# Side-chain swaps in an antibody against a Savagea macro domain-containing protein

The target is a macro domain-containing protein from Savagea.

Target sequence: MIEYVNLDIFKSKADAIVNPVNTVGVMGAGLAKLFAERYPKMEKEYVQLCEDGKLRVGMLHWYESDDYWLVNFPTKAHYENLSKLAYIEAGLKTFVATYKNYPIESISFPQLGSGLGGLVWEDVRQLMERYLQDLPLHIYIHVPPFHDA

Starting antibody Fv, numbered sequentially along each chain: VH: DVQLQESGPSLVKPSQTLSLTCSVTGDSVTSNIWSWIRKFPGNRLEYMGFVTPEGETYYNPSLKSRISITRDTSKNQYYLDLNSVTTEDTATYYCANGGFTYWGQGTLVTVSA VL: DIVLTQSPATLSVTPGNSVSLSCRASQSVDFLLHWYQQKSHESPRLLIKYADELLSGIPSRFSGSGSGTDFTLSINSVETEDFGMYFCQQKRESPFTFGGGTKLEIK

All structures and binding effects here are computed, not measured.

## Heavy-chain I33L, light-chain E53G and S94A

Problem: Is the target predicted to be bound less tightly after these swaps?

Solution: Yes, far less tightly. In the starting design, heavy-chain I33 rests against target V24, light-chain E53 forms a salt bridge with target K44, and light-chain S94 hydrogen-bonds to target Y79. Glycine and alanine give up those polar side chains, but the candidate has no reliable pose to show which swap matters. The start remains the running best.

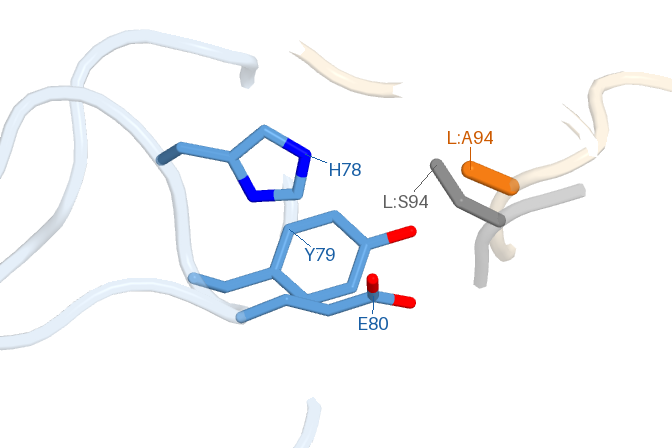
Light-chain S94A near target H78, Y79 and E80, with the old side chain gray, the new one orange and target residues blue. Throughout, dashed lines are the polar contacts of just the one model drawn; the text goes by what most predictions agree on, which may be fewer bonds.

## Heavy-chain Y58T, light-chain E53Q

Problem: In the model, does this pair tighten or loosen the complex?

Solution: It loosens it greatly. Heavy-chain Y58 lies against target H78 and E80, a surface threonine may be too short to cover, while glutamine removes the charge that pairs with target K44. Either could matter, but the pose is too uncertain to tell.

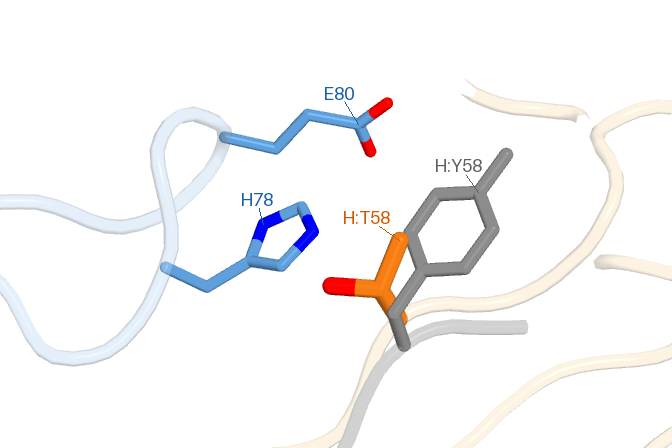
Heavy-chain Y58T near target H78 and E80.

## Heavy-chain G98T, light-chain S94L

Problem: Is this candidate a predicted upgrade?

Solution: Yes, a large one. In CDR-H3, G98 only grazes target E51, whereas threonine packs against it. In CDR-L3, leucine gives up serine's side-chain hydrogen bond to target Y79 but keeps the backbone bond and the packing. Added bulk plausibly improves the fit, although neither swap is tested alone. Both enter the running best.

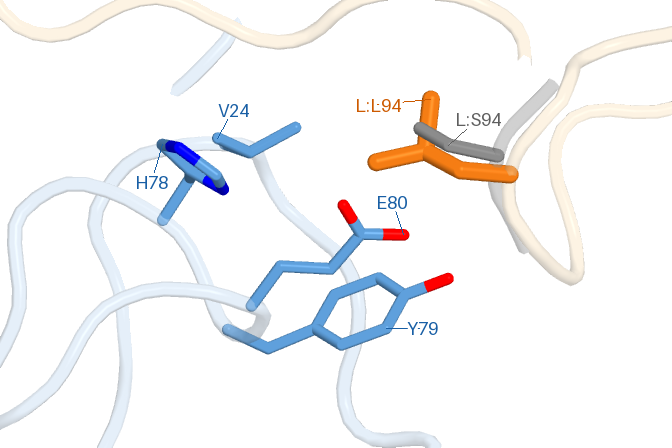
Light-chain S94L near target V24, H78, Y79 and E80.

## Heavy-chain T98D

Problem: What is the predicted binding consequence of this swap?

Solution: Reduced binding. Threonine's packing on target E51 gives way to glancing contact with target V24, C50 and E51. A negative charge probably sits poorly between nonpolar side chains and a glutamate, so T98 stays.

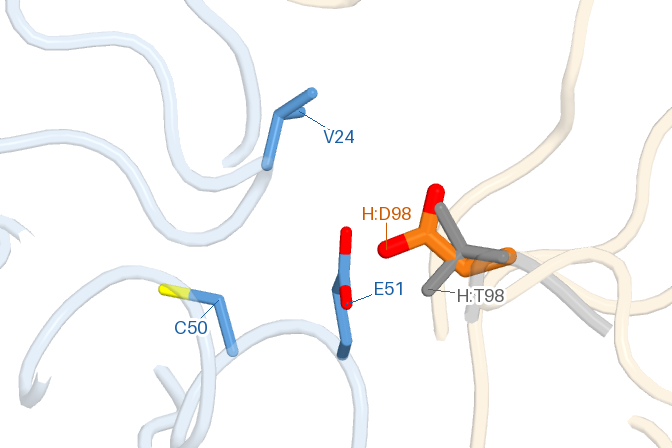
Heavy-chain T98D near target V24, C50 and E51.

## Heavy-chain E54L, light-chain L94W

Problem: Should we expect the target to be held less tightly after these swaps?

Solution: Yes, much less tightly. Heavy-chain E54 sits against target V57, and light-chain L94 against target Y79. Leucine removes a charge from CDR-H2, and tryptophan may be too large for position 94, but with no dependable pose these remain guesses.

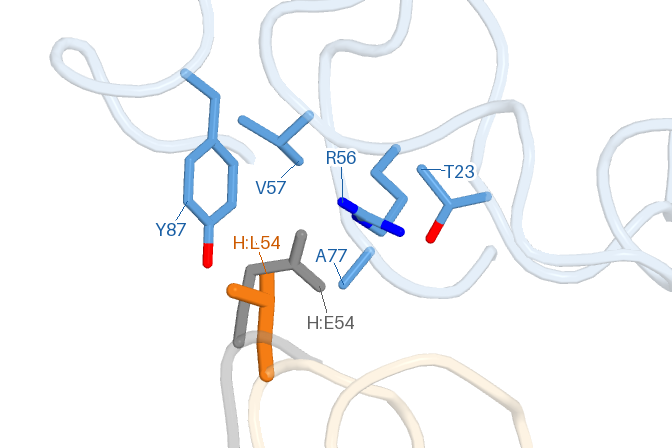
Heavy-chain E54L near target T23, R56, V57, A77 and Y87.

## Heavy-chain S31T, light-chain F31E and Y50D

Problem: Does this trio tighten or loosen the modelled complex?

Solution: It loosens it sharply. Light-chain F31 and Y50 together cover target helix residues E43, K44, V47 and Q48, and Y50 hydrogen-bonds to Q48 and E51. Their replacements hardly engage: E31 has no stable contact and D50 just brushes target K44. Heavy-chain position 31 stays peripheral either way. The likely trouble is trading broad rings for acids beside an already acidic helix.

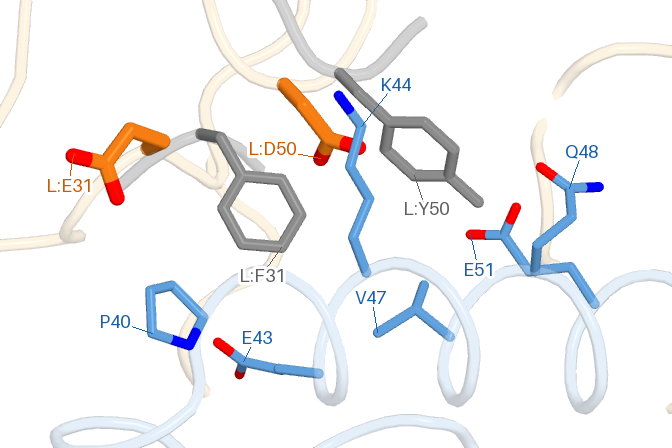
Light-chain Y50D and F31E near target P40, E43, K44, V47, Q48 and E51.

## Heavy-chain G99K

Problem: Is this swap an upgrade in the model?

Solution: No, a large downgrade. Glycine scarcely reaches target E51, while lysine packs against E51 and D52 and forms a salt bridge with D52. However, light-chain K49 and Y50 lose their hydrogen bonds to target Q48. The long side chain may disturb its neighbors, or CDR-H3 may need glycine's flexibility.

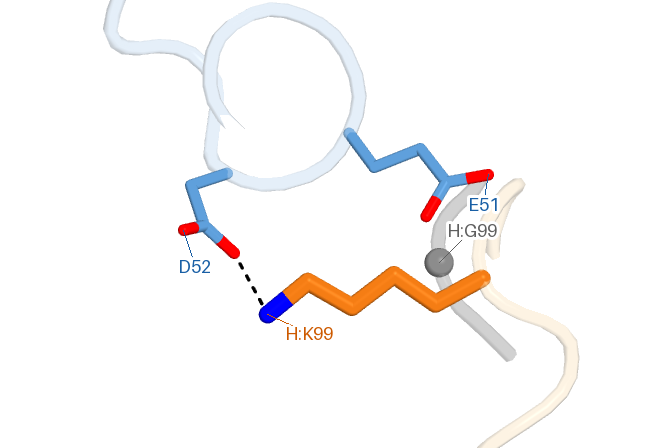
Heavy-chain G99K near target E51 and D52.

## Light-chain L32I and E93Y

Problem: What do these swaps do to predicted binding?

Solution: They reduce it. Tyrosine at 93 gains packing on target G28, where glutamate only skims V26 and Y79. But isoleucine at 32 gives up leucine's close contact with target V47, and heavy-chain T98 loses its packing on target E51. Those losses may outweigh the gain.

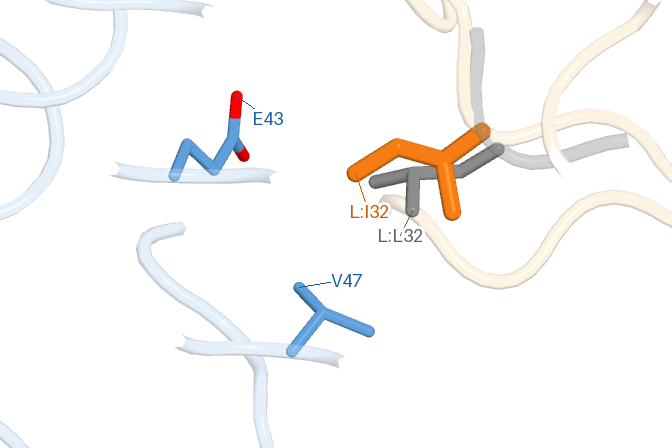
Light-chain L32I near target E43 and V47.

## Heavy-chain T52S

Problem: Is the target predicted to be bound less tightly after this swap?

Solution: No, more tightly. Both residues make only marginal contact with target A77, so local contacts do not explain it. Elsewhere, light-chain L94 and F96 gain packing on target H78 and V26, respectively, while heavy-chain E56 loses a hydrogen bond to target N81 and heavy-chain Y58 leaves target E80. Dropping a methyl group may let the interface resettle. S52 joins the running best.

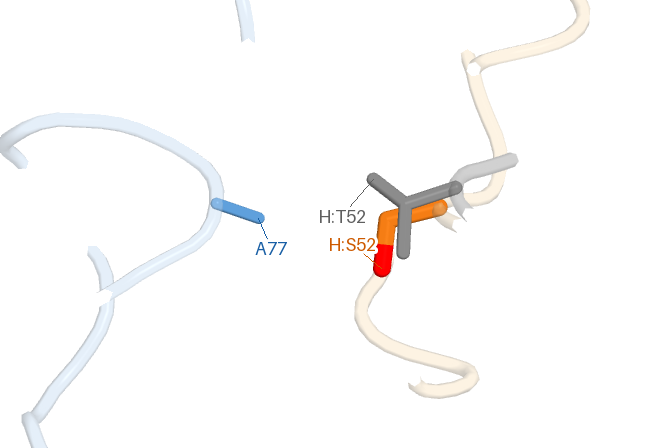
Heavy-chain T52S near target A77.

## Heavy-chain N32T, light-chain L32T

Problem: In the computational model, do these threonines tighten or loosen the complex?

Solution: They loosen it. The heavy-chain threonine gains a hydrogen bond to the backbone of target E51, which asparagine only brushes. The light-chain threonine, though, loses target V47, and neighboring F31 lifts off target E43 and K44. This again suggests that leucine's nonpolar reach matters.

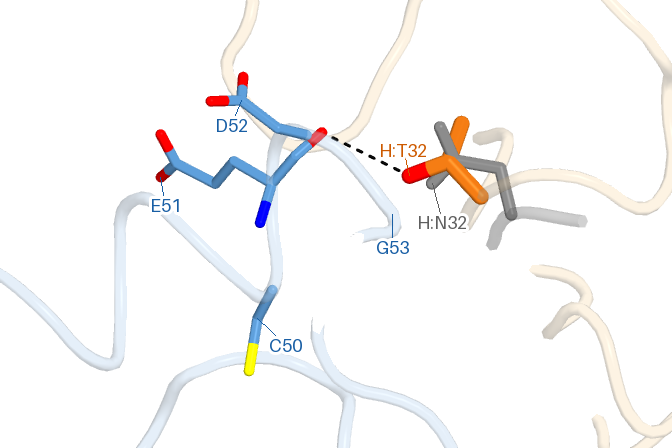
Heavy-chain N32T near target C50, E51, D52 and G53.

## Heavy-chain T57N and T98L, light-chain E53D

Problem: Is this combination a predicted upgrade?

Solution: Yes, an upgrade. Heavy-chain L98 extends threonine's packing on target E51 to V24 and C50, a plausible hydrophobic fit. Heavy-chain position 57 goes from faint contact to a backbone hydrogen bond with target H78. Light-chain D53 preserves the salt bridge to target K44, and light-chain L94 now reaches target V24. The credit cannot be divided, and all three swaps pass into the running best.

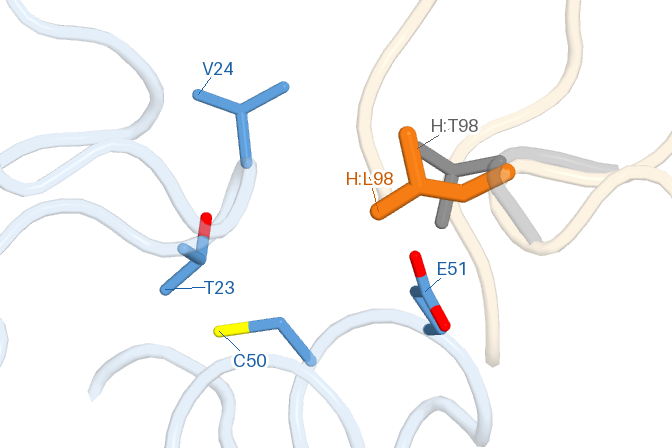
Heavy-chain T98L near target T23, V24, C50 and E51.

## Heavy-chain S31E and E56H, light-chain R92Q

Problem: What is the expected binding consequence of these swaps?

Solution: Greatly reduced binding. Heavy-chain H56 keeps the hydrogen bond to target Y87 but loses glutamate's salt bridge to K84. Light-chain Q92 loses arginine's salt bridge to target E43 and its hydrogen bond to the M27 backbone. Heavy-chain position 31 remains at the fringe, so the broken charge pairs are the likelier cause.

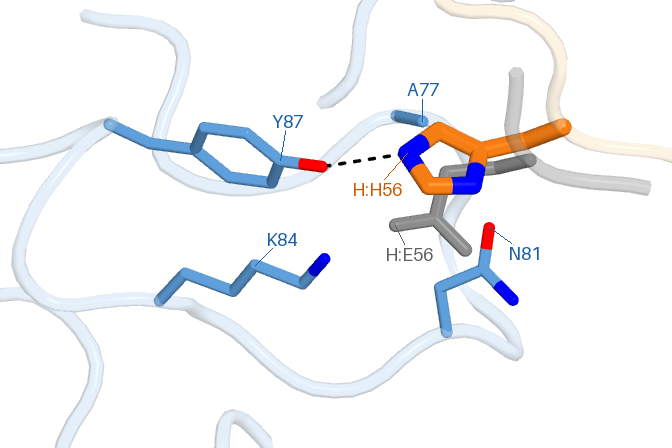
Heavy-chain E56H near target A77, N81, K84 and Y87.

## Heavy-chain E56Y

Problem: Does the model have the target bound less tightly after this swap?

Solution: Yes, less tightly. Tyrosine packs against target Y87 and still hydrogen-bonds to it, but gives up the K84 salt bridge and the packing on A77 and N81. As with histidine, a ring seems a poor substitute for an acid facing a lysine.

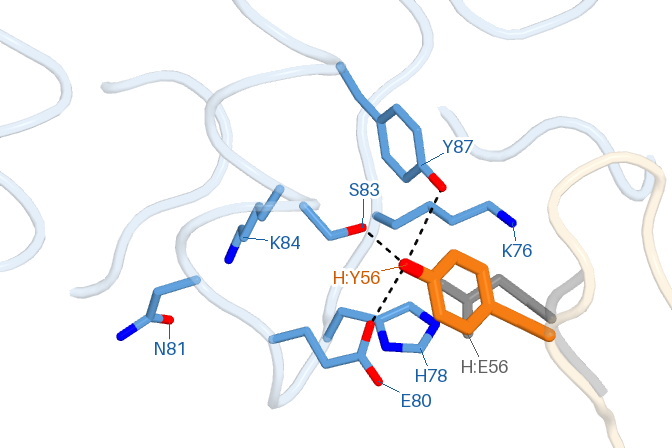
Heavy-chain E56Y near target K76, H78, E80, N81, S83, K84 and Y87.

## Heavy-chain P53I, light-chain K49Y and R92K

Problem: Do these swaps tighten or loosen the predicted complex?

Solution: They loosen it greatly. Heavy-chain I53 keeps proline's contact with target R56 and adds G53, while light-chain framework position 49 stays marginal. Light-chain K92 retains the salt bridge to target E43 but loses the bond to the M27 backbone. Packing also thins at target V24, C50 and Y87. Proline's rigidity or arginine's wider hydrogen bonding may be missed, but no swap is isolated.

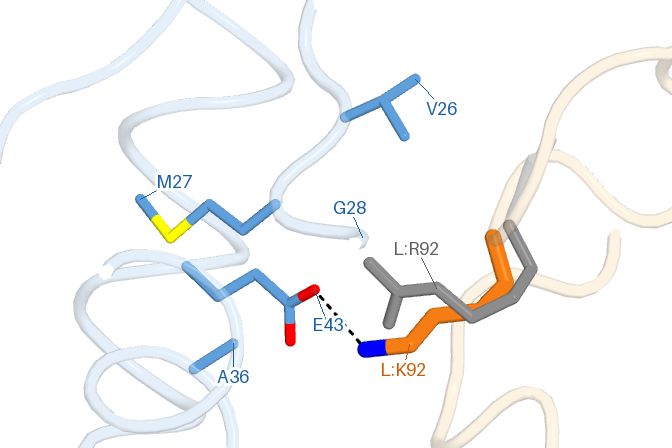
Light-chain R92K near target V26, M27, G28, A36 and E43.

## Heavy-chain F50R

Problem: Is this swap predicted to be an upgrade?

Solution: No, a large downgrade. Phenylalanine nestles against target V24 and H78, and with arginine the model finds no trustworthy pose. Burying a charge against this valine is probably costly, so F50 stays.

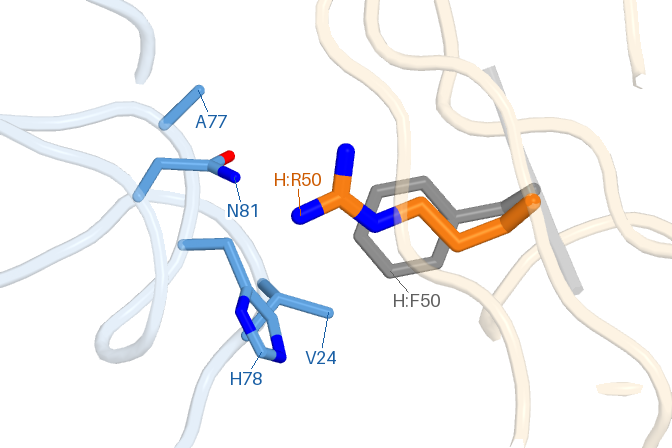
Heavy-chain F50R near target V24, A77, H78 and N81.

## What the predictions favor

The best candidate carries heavy-chain T52S, T57N and G98L with light-chain E53D and S94L. It is predicted to bind far better than the start, with a confidently modelled interface.

Final sequence: VH: DVQLQESGPSLVKPSQTLSLTCSVTGDSVTSNIWSWIRKFPGNRLEYMGFVSPEGENYYNPSLKSRISITRDTSKNQYYLDLNSVTTEDTATYYCANLGFTYWGQGTLVTVSA VL: DIVLTQSPATLSVTPGNSVSLSCRASQSVDFLLHWYQQKSHESPRLLIKYADDLLSGIPSRFSGSGSGTDFTLSINSVETEDFGMYFCQQKRELPFTFGGGTKLEIK

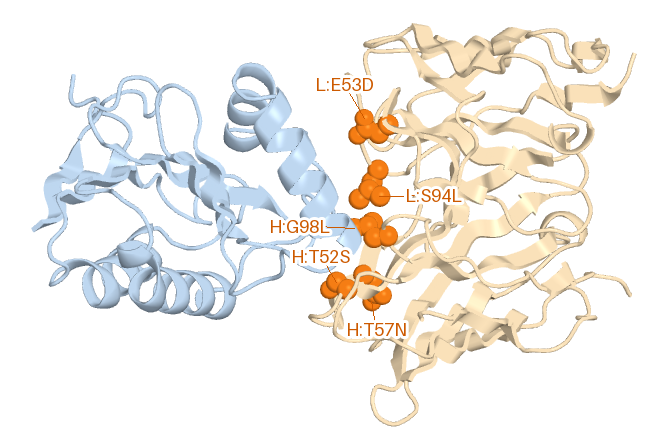
The final complex, with the target pale blue, the antibody pale orange and side chains that differ from the start as orange spheres.

The predictions favor nonpolar cover around target V24, supplied by heavy-chain I33, F50 and L98 and light-chain L94. Against the target helix spanning E43 to Q48, they favor rings at light-chain 31 and 50 and leucine at light-chain 32, though these are only varied alongside other swaps.

Matched charges complete the interface: heavy-chain E56 with target K84, light-chain D53 with target K44, light-chain R92 with target E43, and light-chain K91, never varied, with target E51. Small side chains fare better at heavy-chain 52 and 99.

The single swaps argue against arginine at heavy-chain 50, tyrosine at 56, aspartate at 98 and lysine at 99. That lysine also offers a general caution: a new salt bridge can come with much weaker predicted binding.